# Designing a minibinder against an IS200/IS605 transposase

How can a helical binder fit a surface where greasy side chains lie among charges and hydrogen-bonding groups? Burying nonpolar atoms is generally favorable, but a polar group stripped of water needs a new partner. The site on this target, an IS200/IS605 family transposase from an Anaerolineae bacterium, spreads such a mixture across helices and strands.

Target sequence, possibly a single domain: MSYWSCFYHIVWATKYRQEIIILGMQPTIYDAITQKASQLGCKVLAMNSVPDHIHVAISIPPHIAVAKWVKDAKGLSTYAVNGNFSDLESPFKWQEGYGVVTFGEKNFPYVERYIARQQEHHQTGQIVDKLERIEELEMD

Starting binder, 81 residues: NPEEKLDEARLITAAIQMRNLAYDSKLALEKSGLGLSKAEIEKLVAPILEDFYKEAAKSISKKNQAKLKELQKGILARVMQ

A model of the two together, with the target as the first chain:
Amino acid sequence: MSYWSCFYHIVWATKYRQEIIILGMQPTIYDAITQKASQLGCKVLAMNSVPDHIHVAISIPPHIAVAKWVKDAKGLSTYAVNGNFSDLESPFKWQEGYGVVTFGEKNFPYVERYIARQQEHHQTGQIVDKLERIEELEMD
Amino acid sequence: NPEEKLDEARLITAAIQMRNLAYDSKLALEKSGLGLSKAEIEKLVAPILEDFYKEAAKSISKKNQAKLKELQKGILARVMQ
Repeated sequence: MSYWSCFYHIVWATKYRQEIIILGMQPTIYDAITQKASQLGCKVLAMNSVPDHIHVAISIPPHIAVAKWVKDAKGLSTYAVNGNFSDLESPFKWQEGYGVVTFGEKNFPYVERYIARQQEHHQTGQIVDKLERIEELEMD
Repeated sequence: NPEEKLDEARLITAAIQMRNLAYDSKLALEKSGLGLSKAEIEKLVAPILEDFYKEAAKSISKKNQAKLKELQKGILARVMQ
């Protein structure tokens, strides 16, 4: 096994950014995401959500495509939420796309705090644009 | 093995939720208008994490209960920095 140190901050949103994630759903969402991470040899380091999007700090082995983990994590979490919360006005869905940036191990404490304090960051407008970007826009 | 993988997922989920709970609790107390000191906030957050631990522990193995208890100490310390 080769040595690797590959850390990512990944963000994705609910379909149309609908504010559908409630506190009661978080264990269901997080269990699904961490199960899929474990199945692929990934390790979730931090995770938090607000009603319309989720942030995940995760290590992903170089042989696993980031896109594959994200797709599988979205799929399992969607299935789990709709199975456990059958009284939703419309089915739970994630929006297509995600944002990803890498971070070095020494920066994990800052990434962890940013993720854990999501409510504060969005309430105060103290947002790091790079960590909130979901779609790659054309660079000017 | 599926059962062992689920147990590990639940440990990781519990640690993640505990950390988020600790930060949310600290923020709420800081914004309460009660003028609480850092020490007073820590004193109020600690039992909140203990109550969360007791509930989460029901769903994970004894090995991972011990791991979560150890993580609880680190989580409180880091959040209160």

All structures and outcomes here come from computation, not experiment. Each variant is compared with the parent sequence, the best design up to that point. Replacements are always in the binder.

## Variant 1: Asn20 to Leu

Problem: What happens when Asn20, in helix 1, becomes Leu?

Solution: The replacement is predicted to destabilize the complex greatly. Asn20 hydrogen-bonds to the target's Met47 backbone and to Asn48, against which it also rests. Leu is similar in size but cannot form these bonds, which may explain why no reliable binding mode emerges.

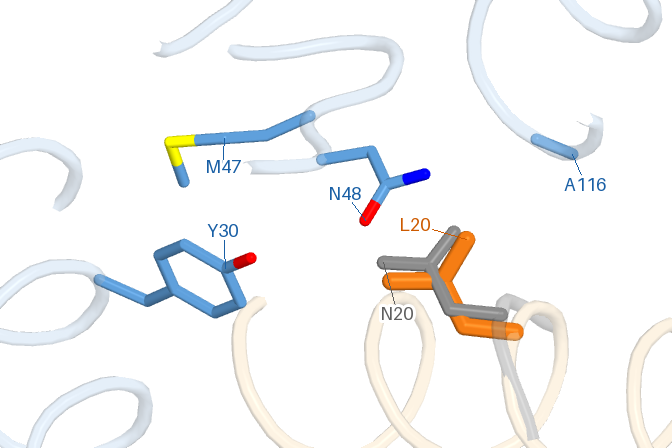
Asn20 to Leu, with the old side chain gray, the new one orange, and target Tyr30, Met47, Asn48 and Ala116 blue. In every panel, a dashed line is a polar contact in that particular model; the text goes by what most predictions agree on, which may be fewer bonds.

## Variant 2: Lys5 to Val, Leu6 to Ala

Problem: How do Lys5 to Val and Leu6 to Ala, early in helix 1, fare together?

Solution: The pair scores far below the parent sequence. Leu6 originally lies against target Gln35, while Lys5 grazes target Ser38; the variant's placement is uncertain. Lost packing or Val's weak helix preference could contribute, but the replacements are not tested separately.

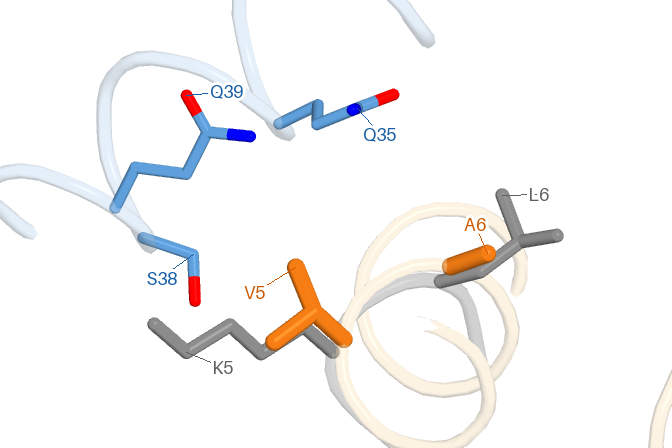
Lys5 to Val and Leu6 to Ala, with target Gln35, Ser38 and Gln39.

## Variant 3: Asn20 to Ser

Problem: What does Asn20 to Ser, a smaller polar residue, do?

Solution: This variant is predicted to bind much worse, with no dependable pose. Ser can hydrogen-bond, but is probably too short to reach target Met47 and Asn48 as Asn does.

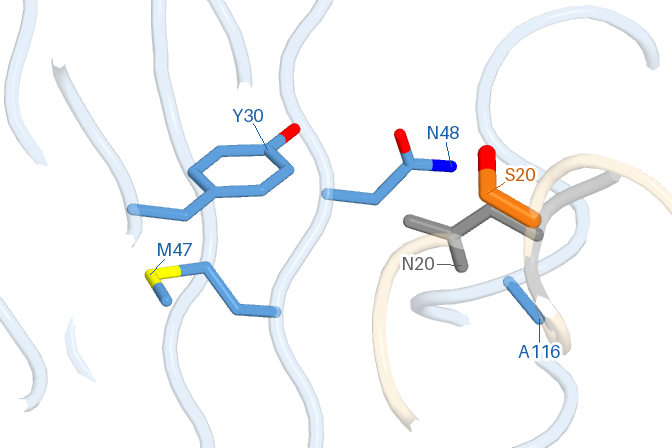
Asn20 to Ser, overlaid on the parent pose, with target Tyr30, Met47, Asn48 and Ala116.

## Variant 4: Asn20 to Ile

Problem: How does Asn20 to Ile, a branched hydrocarbon, compare?

Solution: It scores below the parent sequence, though less severely than Leu. Its pose is unresolved, and Ile cannot reproduce the hydrogen bonds to target Met47 and Asn48. The contacts do not explain the milder penalty.

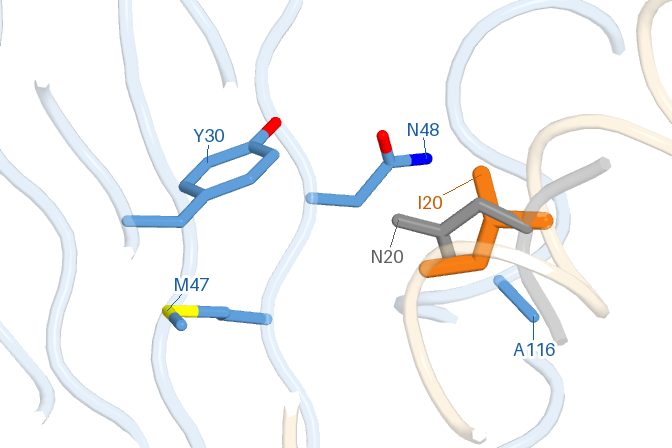
Asn20 to Ile, with target Tyr30, Met47, Asn48 and Ala116.

## Variant 5: Asn20 to Tyr

Problem: What follows from Asn20 to Tyr, a ring bearing a hydroxyl?

Solution: Tyr is predicted to be strongly deleterious, and the binder cannot be placed reliably. The hydroxyl probably sits too far out to take over Asn's bond to the target backbone.

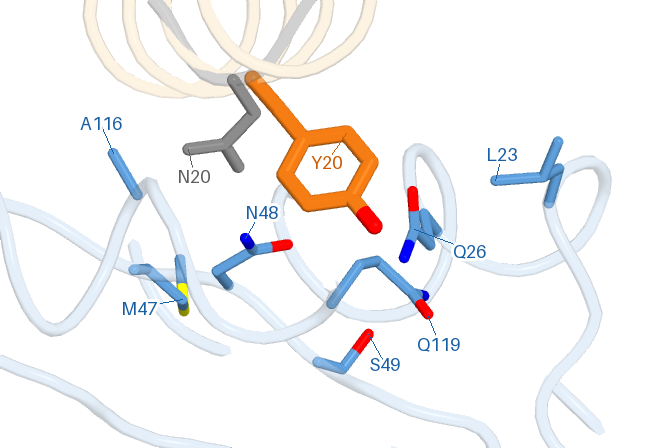
Asn20 to Tyr, overlaid on the parent pose, with target residues including Met47, Asn48 and Ala116.

## Variant 6: Asn20 to Phe

Problem: What about Asn20 to Phe, the ring alone?

Solution: Predicted binding is far worse, again without a trustworthy pose. Phe adds bulk and removes the amide, suggesting that extra nonpolar surface cannot replace the bonds to target Met47 and Asn48.

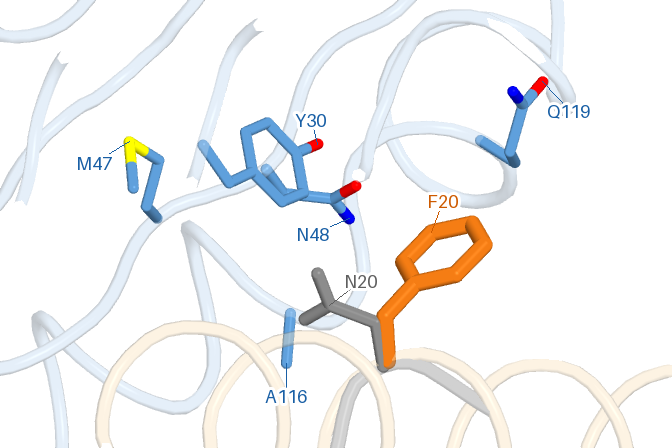
Asn20 to Phe, overlaid on the parent pose, with target residues including Tyr30, Met47 and Asn48.

## Variant 7: Thr13 to Asn

Problem: How does Thr13 to Asn, in helix 1, affect the complex?

Solution: It is predicted to destabilize it severely. Thr13 nestles against target Tyr30 and Asp31 and hydrogen-bonds to Asp31 and Thr34. Asn yields no clear pose, perhaps because it lacks Thr's compact pairing of methyl and hydroxyl.

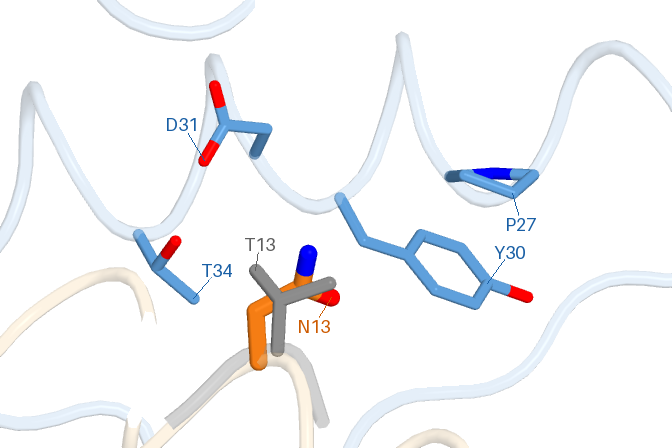
Thr13 to Asn, with target Pro27, Tyr30, Asp31 and Thr34.

## Variant 8: Arg10 to Glu, Gln17 to Ser

Problem: What do Arg10 to Glu and Gln17 to Ser do in helix 1?

Solution: Together they score far below the parent sequence, leaving the pose uncertain. Gln17 lies against target Pro27 and Tyr30, whereas Arg10 has no consistent partner at this stage. Ser may lose that packing, Glu may repel target Asp31, or both.

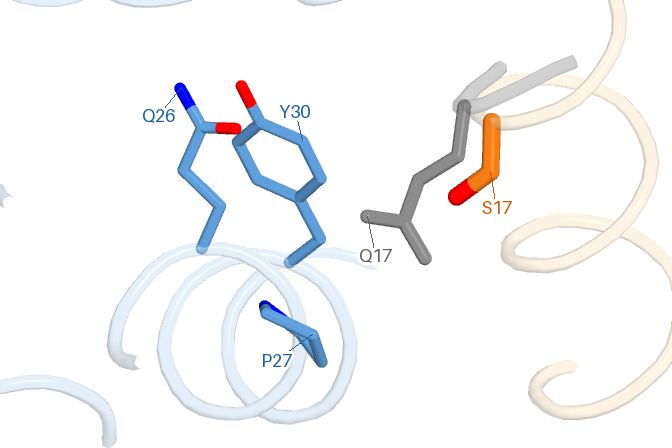
Gln17 to Ser, with target Gln26, Pro27 and Tyr30.

## Variant 9: Arg19 to Tyr

Problem: What results from Arg19 to Tyr, in helix 1?

Solution: The variant is predicted to bind worse. Arg19 rests against target Glu112 and forms a salt bridge with it. With Tyr, the binder sits differently and this residue hydrogen-bonds to target Ser38, suggesting that the charge pair helps orient the helix.

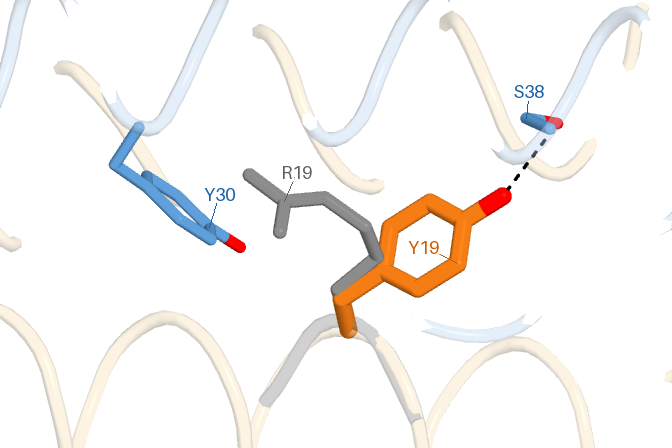
Arg19 to Tyr, with the parent binder overlaid on the new pose, and target Tyr30 and Ser38.

## Variant 10: Asn20 to Thr, Asp24 to Gln

Problem: How do Asn20 to Thr and Asp24 to Gln, a turn apart on helix 1, fare?

Solution: The combination is predicted to be highly deleterious, and no convincing pose is found. Asp24 only brushes target Gln119, so losing Asn20's hydrogen bonds is the likelier cause, though this variant alone cannot establish that.

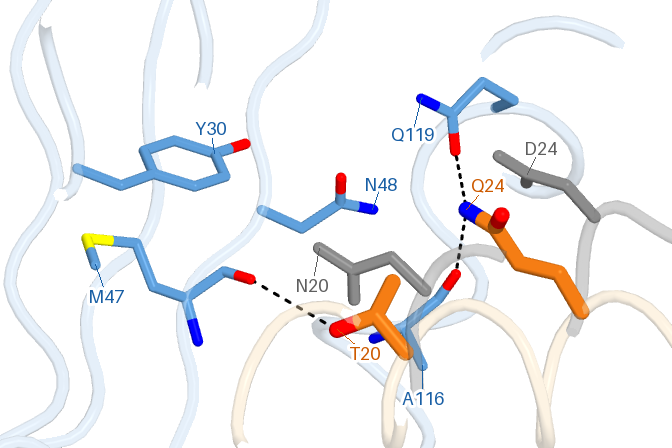
Asn20 to Thr and Asp24 to Gln, with target residues including Met47, Asn48 and Gln119.

## Variant 11: Arg19 to Met

Problem: What does Arg19 to Met, long but uncharged, do?

Solution: It scores below the parent sequence. Met merely skims target Glu112 and Ala116, and the salt bridge disappears. Binder Thr13 also loses its bond to target Thr34, and binder Ile16 its packing with target Val44. Both Arg19 replacements suggest that positive charge matters here.

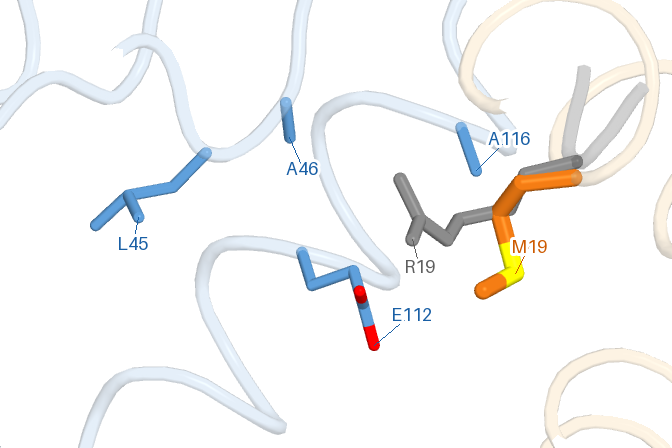
Arg19 to Met, with target Leu45, Ala46, Glu112 and Ala116.

## Variant 12: Tyr23 to Asp, Asp24 to Glu

Problem: What is the effect of Tyr23 to Asp with Asp24 to Glu, in helix 1?

Solution: The pair is predicted to destabilize the complex greatly, and its geometry is unresolved. Tyr23 lies against target Ala116 and Arg117, while Asp24 hardly reaches the target. Losing the ring is a plausible cause, although Glu24 may contribute.

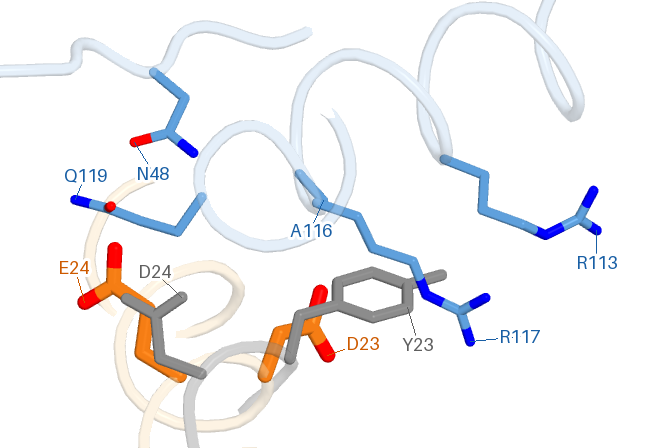
Tyr23 to Asp and Asp24 to Glu, with target residues including Ala116, Arg117 and Gln119.

## Variant 13: Leu6 to Met, Leu27 to Ala

Problem: How do Leu6 to Met and Leu27 to Ala, toward opposite ends of helix 1, fare?

Solution: This variant is predicted to bind better and becomes the parent sequence. Both positions loosen their contacts, Met6 with target Gln35 and Ala27 with target Glu120. Meanwhile, binder Tyr23 and Lys31 gain packing against target Arg113 and Glu120, respectively. Binder Thr13 trades its bond to target Thr34 for one to the Asp31 backbone, and binder Ile16 loses its packing with target Val44. The helix may settle differently, but neither replacement can be credited alone.

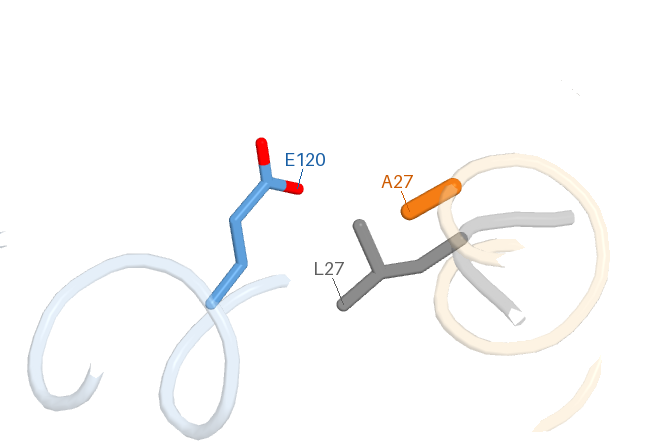
Leu27 to Ala, with target Glu120.

## Variant 14: Asn20 to Asp, Tyr23 to Trp

Problem: What happens with Asn20 to Asp plus Tyr23 to Trp?

Solution: Predicted binding is much worse, with no reliable placement. Asp keeps Asn's shape but lacks its hydrogen-bond donor for the target's Met47 and Asn48 region. Trp may fit poorly where Tyr meets target Arg113, Ala116 and Arg117. Either could be responsible.

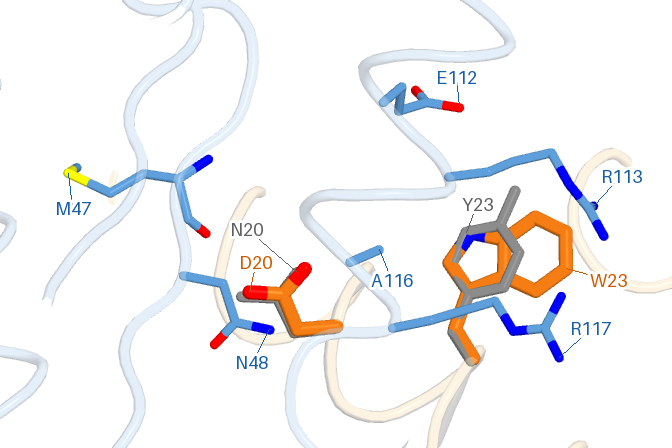
Asn20 to Asp and Tyr23 to Trp, overlaid on the parent pose, with target residues including Met47, Asn48 and Arg113.

## Variant 15: Tyr23 to Leu

Problem: How does Tyr23 to Leu compare?

Solution: It scores far below the parent sequence, and the pose becomes doubtful. Leu probably cannot match the ring's broad contact with target Arg113, Ala116 and Arg117, so hydrophobicity alone seems insufficient.

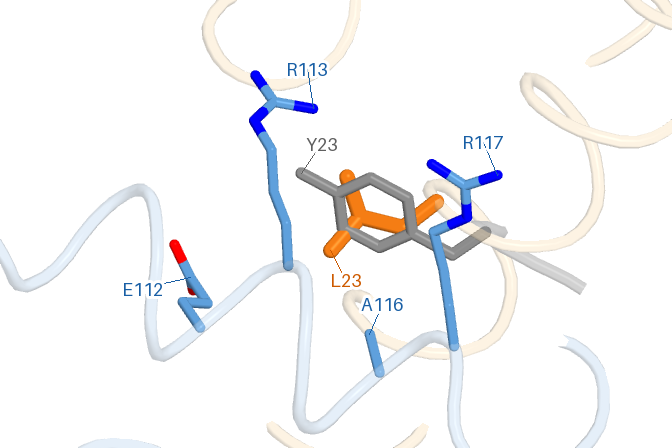
Tyr23 to Leu, with target Glu112, Arg113, Ala116 and Arg117.

## Variant 16: Asp24 to Gln

Problem: What does Asp24 to Gln do by itself?

Solution: The replacement is predicted to be beneficial and is carried forward. Asp only grazes target Ala116 and Gln119, whereas the longer, neutral Gln hydrogen-bonds to the Ala116 backbone. Binder Ile16 regains target Val44, binder Asn20 meets target Ala116, and binder Tyr23 hydrogen-bonds to target Glu112. In exchange, the binder loses Asn20's bond to target Asn48, Ile16's packing with target Tyr30, and Lys31's with target Glu120. This outcome points to Thr20 as the likely liability in variant 10.

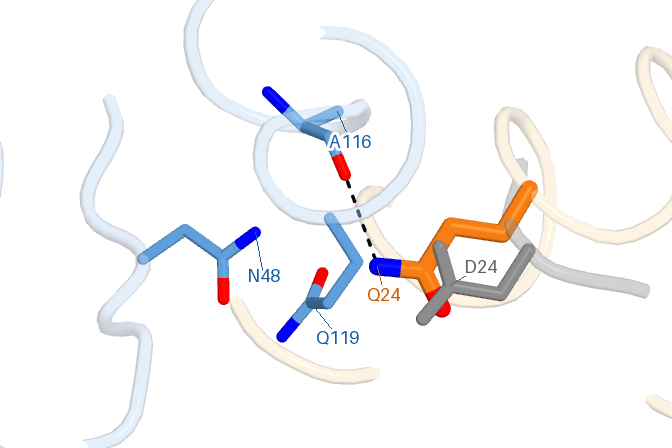
Asp24 to Gln, with target Asn48, Ala116 and Gln119.

## Variant 17: Ser59 to Arg

Problem: What follows from Ser59 to Arg, in helix 2?

Solution: Arg is predicted to stabilize the complex and is kept. Ser has no persistent target contact, but Arg forms a salt bridge with target Asp31. Its length and charge plausibly bring helix 2 into play.

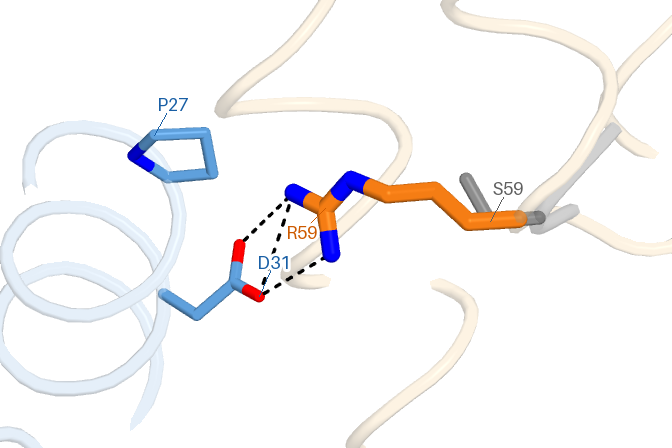
Ser59 to Arg, with target Pro27 and Asp31.

## What the target wants from a binder

The best design overall is variant 17, combining Leu6 to Met, Asp24 to Gln, Leu27 to Ala and Ser59 to Arg. It is predicted to bind far better than the start, with a confidently modelled interface.

Final sequence: NPEEKMDEARLITAAIQMRNLAYQSKAALEKSGLGLSKAEIEKLVAPILEDFYKEAAKRISKKNQAKLKELQKGILARVMQ

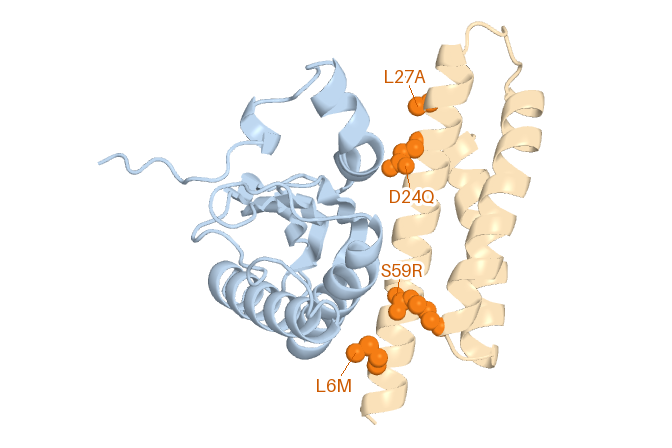
The final complex, with the target pale blue, the binder pale orange, and replaced side chains as orange spheres.

The predictions favor an interface carried by binder helix 1, with Asn20 bonding to the target's Met47 backbone. They favor keeping a compact hydroxyl at Thr13 for target Asp31, a positive charge at Arg19 for target Glu112, and the Tyr23 ring against target Arg113 and Ala116. Binder Ala9, Ile12 and Ile16 supply nonpolar packing, though none is varied.

Around this core, the predictions favor a neutral amide at binder position 24 that reaches the target backbone, and positive side chains facing the target's acids. In the final model, binder Arg10 and Arg59 pair with target Asp31, binder Arg19 and Arg78 with target Glu112, and binder Lys31 with target Glu120, despite nearby target Arg117.

They disfavor smaller, greasy or aromatic substitutes for Asn20, removing Arg19's charge, and giving up Tyr23's ring.